# Side-chain swaps in a nanobody against a bacterial methyltransferase-like protein

Our target is a bacterial methylated-DNA-protein-cysteine methyltransferase-like protein. Its site combines helical surface with neighbouring loops, offering aromatic, basic and small residues.

The target sequence: MGFFEEVYEAVKNIPKGKVSTYGQIAKLIGRPRSAKVVGWALHSNPYFGVVPCHRVVNRKGELSGGFAFGGSEIQKKMLEQEGIAFDNMGTINLEKYLWKF

Our starting nanobody: QVQLVESGGGLVQAGGSLRLSCAASGFTGSPDFMGWYRQAPGKEREFVAAIVLDTGTTYYADSVKGRFTISRDNAKNTVYLQMNSLKPEDTAVYYCAVAVELRYIEFGFRTYWGQGTQVTVSS

Predicted complex (target, then binder):
Amino acid sequence: MGFFEEVYEAVKNIPKGKVSTYGQIAKLIGRPRSAKVVGWALHSNPYFGVVPCHRVVNRKGELSGGFAFGGSEIQKKMLEQEGIAFDNMGTINLEKYLWKF
Amino acid sequence: QVQLVESGGGLVQAGGSLRLSCAASGFTGSPDFMGWYRQAPGKEREFVAAIVLDTGTTYYADSVKGRFTISRDNAKNTVYLQMNSLKPEDTAVYYCAVAVELRYIEFGFRTYWGQGTQVTVSS
């Protein structure tokens, strides 16, 4: 399985109501130093609606400014609909919402 | 302004070869990543191949691995896709993509897309 396919398969496993980080996905697929490439794979994700790329955030709990499917406002709405709360700085509390597998 | 110009598409018989080119211009600084995606009629756009421009590290979709080779010419800001052993299933519009990391958000990217070049593989 190629690297991009591994990223998409790993992201499919993130439960509704939880998030992962680019670094966590990189570690999960055995490529811990490839978080940047994970970011690229997800920003160019051709499988919107099947691969929940909106559930991946950076290590600060910040949304992507370049989320391919309508920017950070769309990503935020999708996550709120899944039960995720944002603080007054617009970030996600990873202690509460990080996917713990 | 960022511009991506694809070329090299066309009609070819199964088993044949084509070489696609994508020339990128108008960037402020260096892009991080260039790649190829394709979209067949009635299907979603799919990943084909990618290259990290500073390291030369390459990535391929399983469906093309061993048949397609991505390469770069950094002096020309150009990437190439050598497509060998072509199959009718490879028929699609092929799009070049380039990604630039956003400076304000770690792992935020902006992706630019070319207009596409048609590849048709007859049986």

Numbering runs sequentially along each chain, not by an antibody scheme. Nothing here is measured in a lab: every structure and every outcome is computed. We compare each candidate with the baseline, the best design so far.

## L102F

We begin in CDR3, where the binder's Leu102 rests against target Gly65. The predicted outcome of L102F is no real change in binding. The ring also reaches target Gly66, but that extra surface apparently adds little, so we keep leucine.

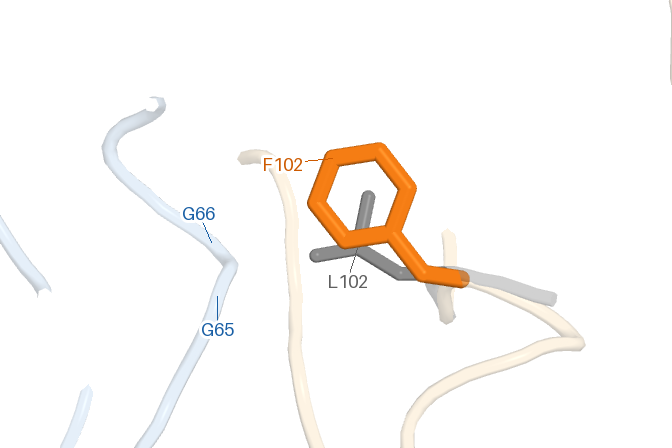
L102F beside target Gly65 and Gly66, with the old side chain gray, the new one orange and target residues blue. Here and below, any dashes link polar atoms that lie close in one sampled model; some don't hold up in repeat predictions, and the text doesn't count them.

## F107G

Further along CDR3, Phe107 lies against the target's Tyr22, Ala35 and Lys36. The predicted affinity with F107G trails the baseline's. The model cannot place this candidate reliably, probably because glycine removes an anchoring ring and loosens the loop.

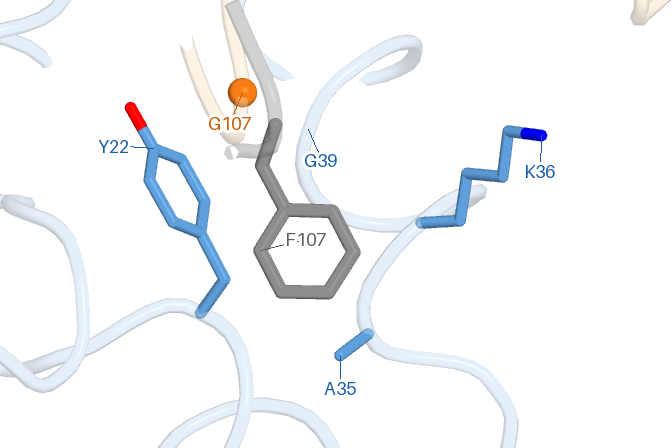
F107G with target Tyr22, Ala35, Lys36 and Gly39.

## A99G

Ala99, also in CDR3, touches target Trp40. For A99G, the computed call is improved binding, and this becomes our baseline. Glycine only grazes Trp40, while the binder's Glu101 now leans against target Lys36. Losing the methyl may give the bulky tryptophan room to settle.

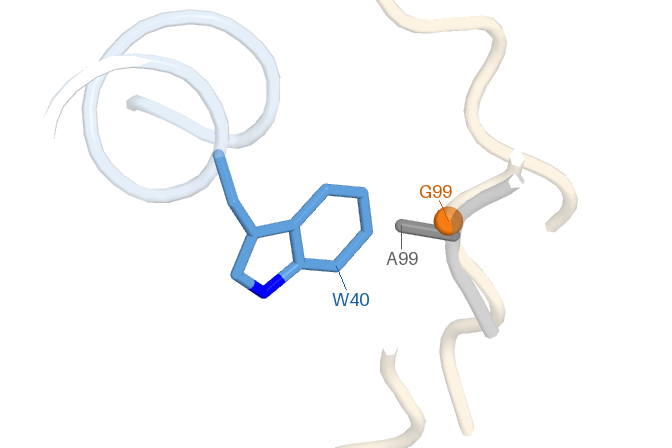
A99G next to target Trp40.

## V52D

Val52 in CDR2 makes no lasting contact with the target. V52D makes for a better predicted binder, and we carry it forward. The aspartate finds no partner either. Elsewhere, binder Thr111 gains a hydrogen bond to target Trp40 and binder Trp113 meets target Ser44, while Glu101 loses its recent packing. The effect looks indirect, and the contacts don't reveal its cause.

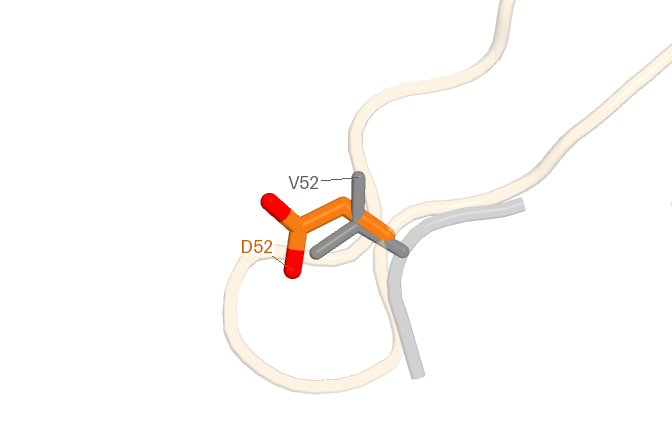
V52D, with no target residue close enough to draw.

## G35D+Y59R+G108T

Now three swaps together. Gly35 in CDR1 grazes target Trp40, Tyr59 in CDR2 covers target Phe3, Phe4 and Val37, and Gly108 in CDR3 brushes target Ser64. We drop this candidate, which is predicted to bind far worse. No dependable complex emerges. Putting charges beside hydrophobic surface is plausibly costly, but we cannot blame any single swap.

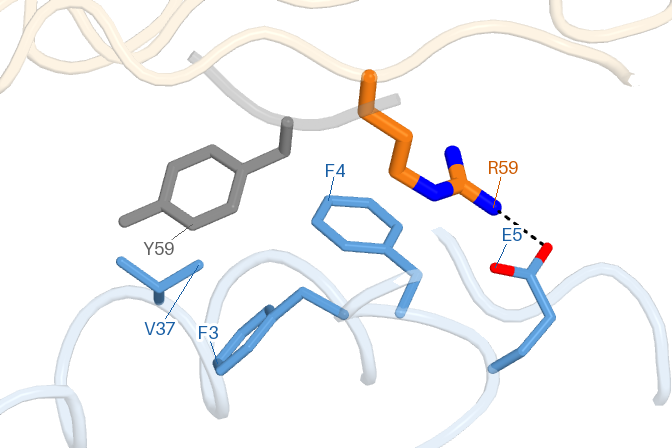
Y59R with target Phe3, Phe4, Glu5 and Val37.

## G99H+F107I+F109W

These swaps all fall in CDR3. Gly99 skims target Trp40, Phe107 meets Tyr22, Ala35 and Lys36, and Phe109 sits among the target's Lys36, Gly39, Trp40 and His43. The predicted outcome is a large loss of binding. Again the placement is uncertain. Crowding near Trp40 or a poorer fit at 107 could each contribute.

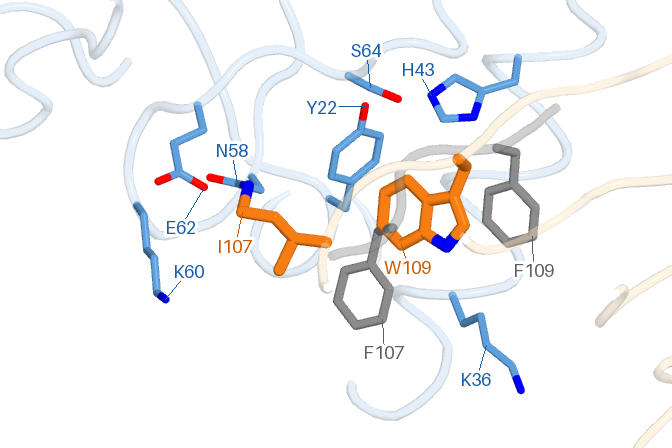
F109W and F107I with target Tyr22, Lys36, His43, Asn58, Lys60, Glu62 and Ser64.

## L102F, revisited

Leu102 still touches target Gly65 in our updated baseline. With L102F, the expected affinity about equals the baseline's. The ring once more extends to Gly66 without evident benefit, and leucine stays.

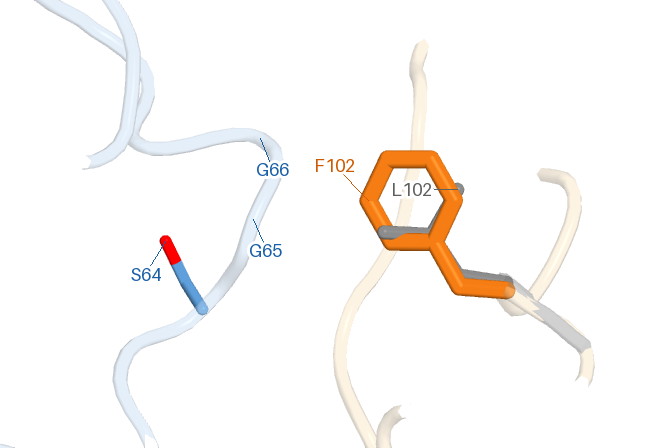
L102F near target Ser64, Gly65 and Gly66.

## T55E

Thr55 in CDR2 has no regular partner on the target. For T55E, the computed call is essentially unchanged binding. Glutamate also stays clear, so its charge probably just faces solvent. We leave the baseline alone.

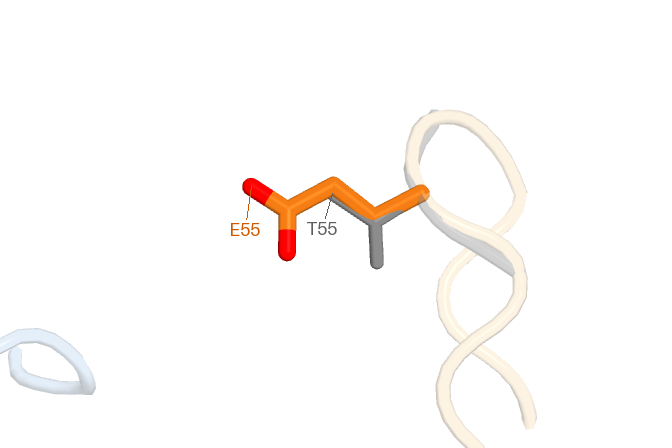
T55E, with no target residue within drawing range.

## I105K

Back in CDR3, Ile105 rests on target Ser64. I105K makes for a worse predicted binder. The lysine holds no persistent contact, and binder Glu106 loses both its backbone hydrogen bond to target Asn58 and its salt bridge with target Arg59. Binder Phe107 trades target Ala35 for Asn58 and a backbone hydrogen bond with Gly65. With these neighbours, lysine seems to rearrange the loop unfavourably.

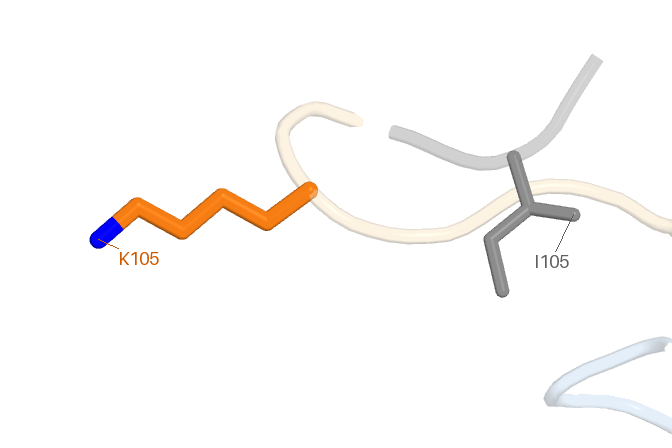
I105K, with the old binder laid onto the new pose and no target residue near enough to draw.

## A97I

Ala97, at the base of CDR3, touches target Trp40. We set A97I aside, since it is predicted to bind worse. Isoleucine keeps that contact, and binder Tyr37 gains a hydrogen bond to the backbone of target Ser44. But the Thr111 bond to Trp40 and the Trp113 contact with Ser44 disappear, suggesting that the added bulk props the surfaces apart.

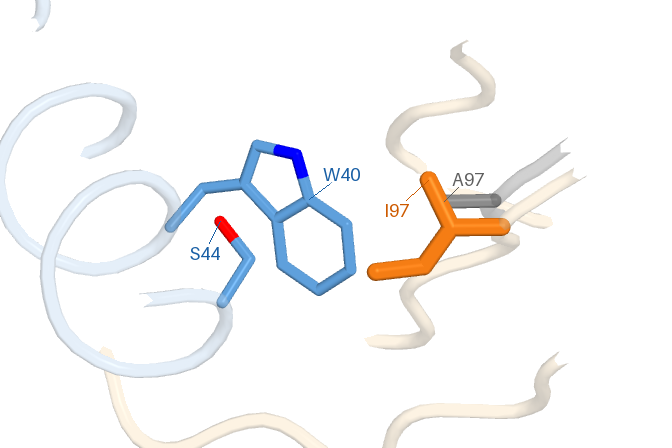
A97I with target Trp40 and Ser44.

## G29E

Gly29 in CDR1 does not engage the target. The modelled outcome of G29E is no real change in binding. Glutamate gains no partner, presumably because it lies outside the interface, and we keep glycine.

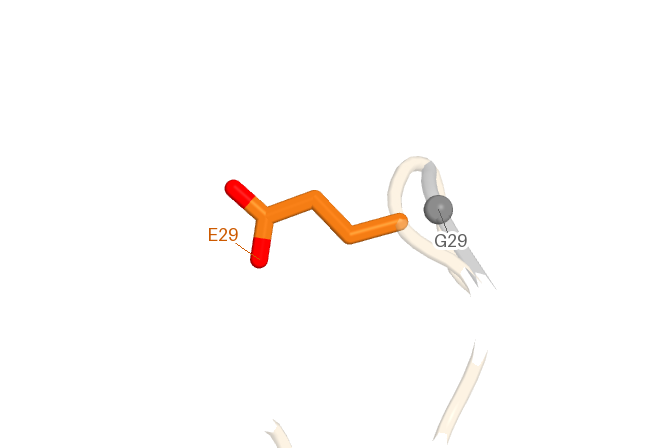
G29E, with no target residue close enough to show.

## F33Y

Phe33 in CDR1 lies across target Lys36, Val37 and Trp40. The predicted affinity with F33Y roughly matches the baseline's. Tyrosine preserves those contacts and hydrogen-bonds to the backbone of Val37, while binder Asp62 adds a bond to the backbone of target Met1. Burying a hydroxyl may cost about what its bond repays, and phenylalanine stays.

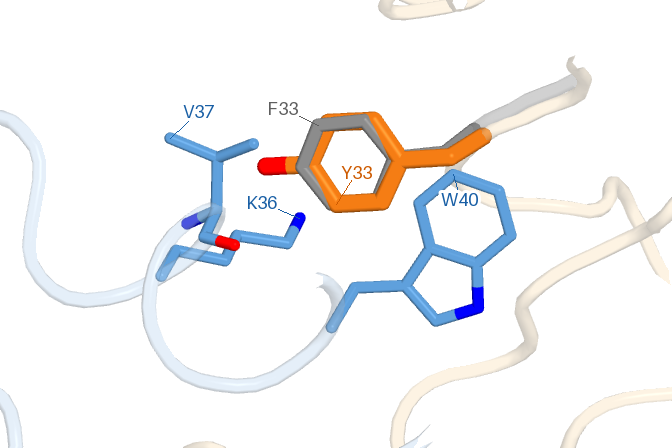
F33Y with target Lys36, Val37 and Trp40.

## L102F+Y104D+I105K

In CDR3, Leu102 touches target Gly65, Tyr104 grazes target Glu62, and Ile105 rests on target Ser64. For the three swaps together, the computed call is improved binding, and all enter the baseline.

Phe102 now spans Ser64, Gly65 and Gly66, Lys105 lies against Glu62 and Ser64, and Asp104 still only brushes Glu62. Binder Thr111 gains a hydrogen bond to the backbone of target His43, while Glu106 loses its bond to Asn58. Recall the predictions: L102F alone was neutral and I105K alone harmful. Perhaps the new neighbours position lysine beside the acidic Glu62, but without Y104D on its own, we can credit only the combination.

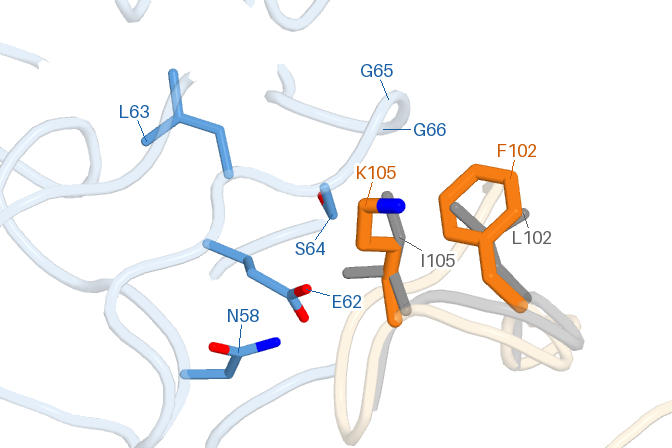
I105K and L102F with target Asn58, Glu62, Leu63, Ser64, Gly65 and Gly66.

## G99S

We return to Gly99, just within reach of target Trp40. G99S makes for a far worse predicted binder. Serine presses on Trp40 and hydrogen-bonds to it, but the pose shifts. The binder loses Tyr37's bond to target Ser44, Ala50's contact with Phe4, and Ala97's with Trp40. As with alanine, even a small side chain here appears to get in the way.

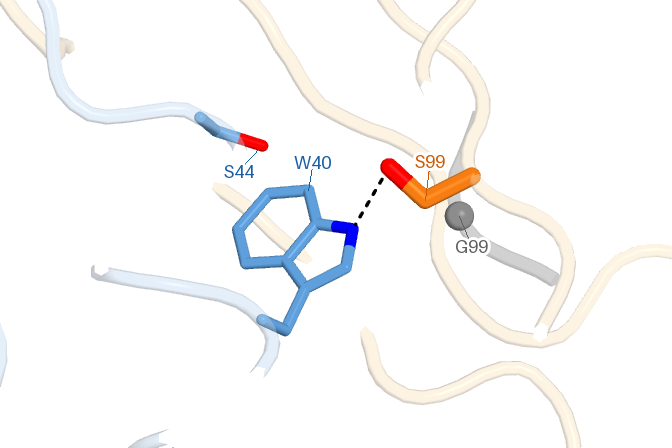
G99S with target Trp40 and Ser44.

## Y59L

Tyr59 covers the target's Phe3, Phe4 and Val37. We drop Y59L, which is expected to bind far worse. Leucine retains the phenylalanines but misses Val37. Binder Ala50 moves from Phe4 to Trp40, Phe102 loses target Ser64, and Lys105 loses target Glu62. Hydrophobicity alone seems insufficient; the ring's breadth probably steadies the whole pose.

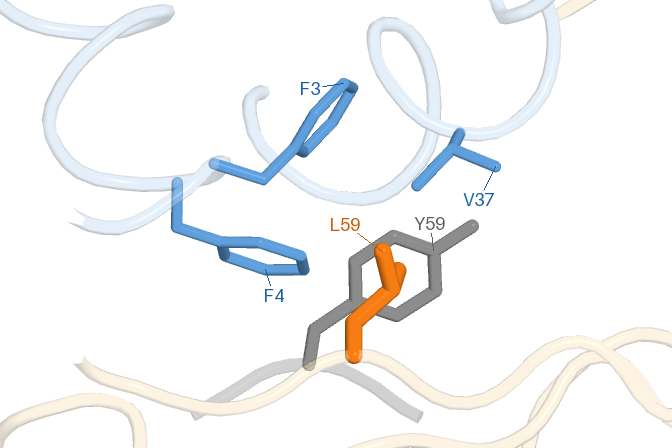
Y59L with target Phe3, Phe4 and Val37.

## F33D

Phe33 sits against target Lys36, Val37 and Trp40. The predicted outcome of F33D is a large loss of binding. The model finds no trustworthy arrangement. Although Lys36 could pair with an acid, aspartate likely cannot replace the nonpolar surface that either aromatic ring supplies.

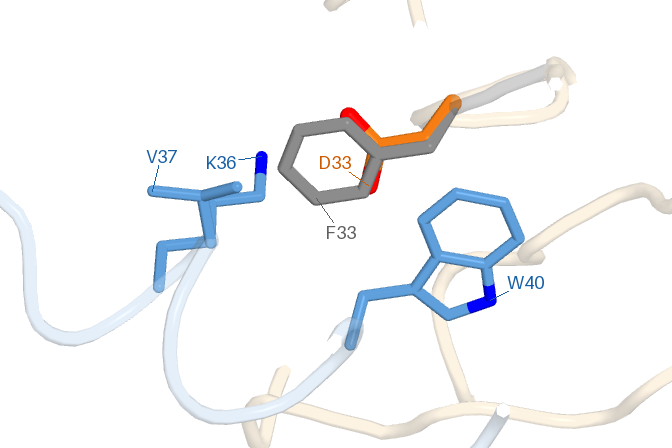
F33D, laid onto the earlier design's pose, with target Lys36, Val37 and Trp40.

## F107Y

Phe107 contacts target Tyr22, Ala35 and Lys36. With F107Y, the computed affinity is level with the baseline's. Tyrosine keeps the same partners, suggesting that the ring matters and the hydroxyl is merely tolerated. We retain phenylalanine.

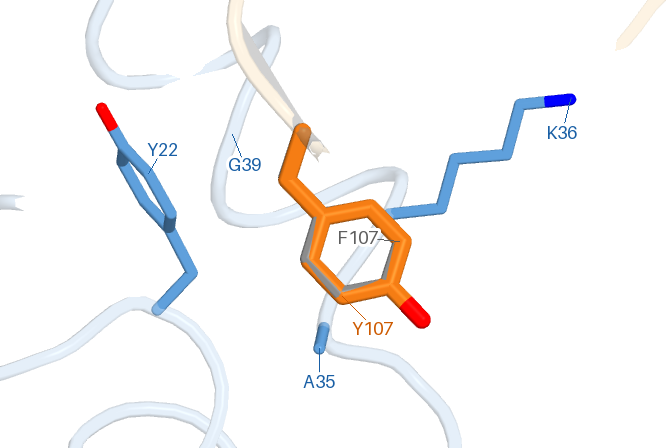
F107Y with target Tyr22, Ala35, Lys36 and Gly39.

## What this target wants

Our best design carries V52D+A99G+L102F+Y104D+I105K. It is predicted to bind far better than the start, with a confidently modelled interface.

Its sequence: QVQLVESGGGLVQAGGSLRLSCAASGFTGSPDFMGWYRQAPGKEREFVAAIDLDTGTTYYADSVKGRFTISRDNAKNTVYLQMNSLKPEDTAVYYCAVGVEFRDKEFGFRTYWGQGTQVTVSS

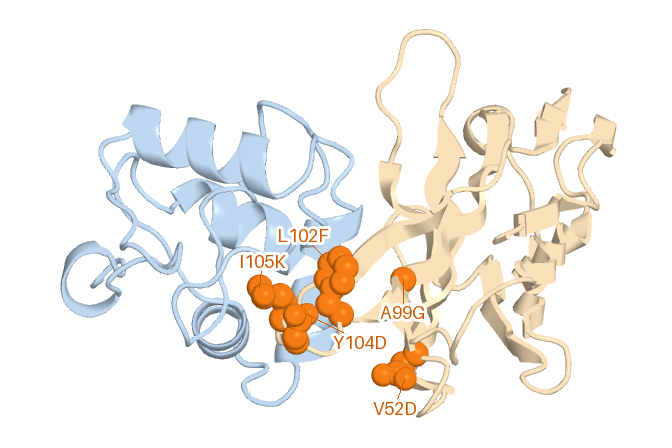
The final complex, with the target pale blue, the binder pale orange and the changed side chains as orange spheres.

The predictions favor aromatic rings on the binder: phenylalanine or tyrosine at 33 against target Lys36, Val37 and Trp40, either ring at 107 against Tyr22, Ala35 and Lys36, and tyrosine at 59 over Phe3, Phe4 and Val37. Binder Phe109 also covers Trp40, though it is never changed alone. Around that tryptophan, the predictions favor leaving space, with glycine at 99 and alanine at 97.

The modelled rim is polar. Binder Asp32 and Glu101 form salt bridges with target Lys36, Glu106 pairs with target Arg59, and Tyr37 and Thr111 hydrogen-bond to target Ser44 and Trp40 respectively. The predictions also favor Asp52, apparently indirectly, and Lys105 when accompanied by Phe102 and Asp104, while acids at 29 and 55 make little difference.

They argue against removing the anchoring rings, adding bulk at 97 or 99, and accepting a new hydrogen bond at the price of the overall fit.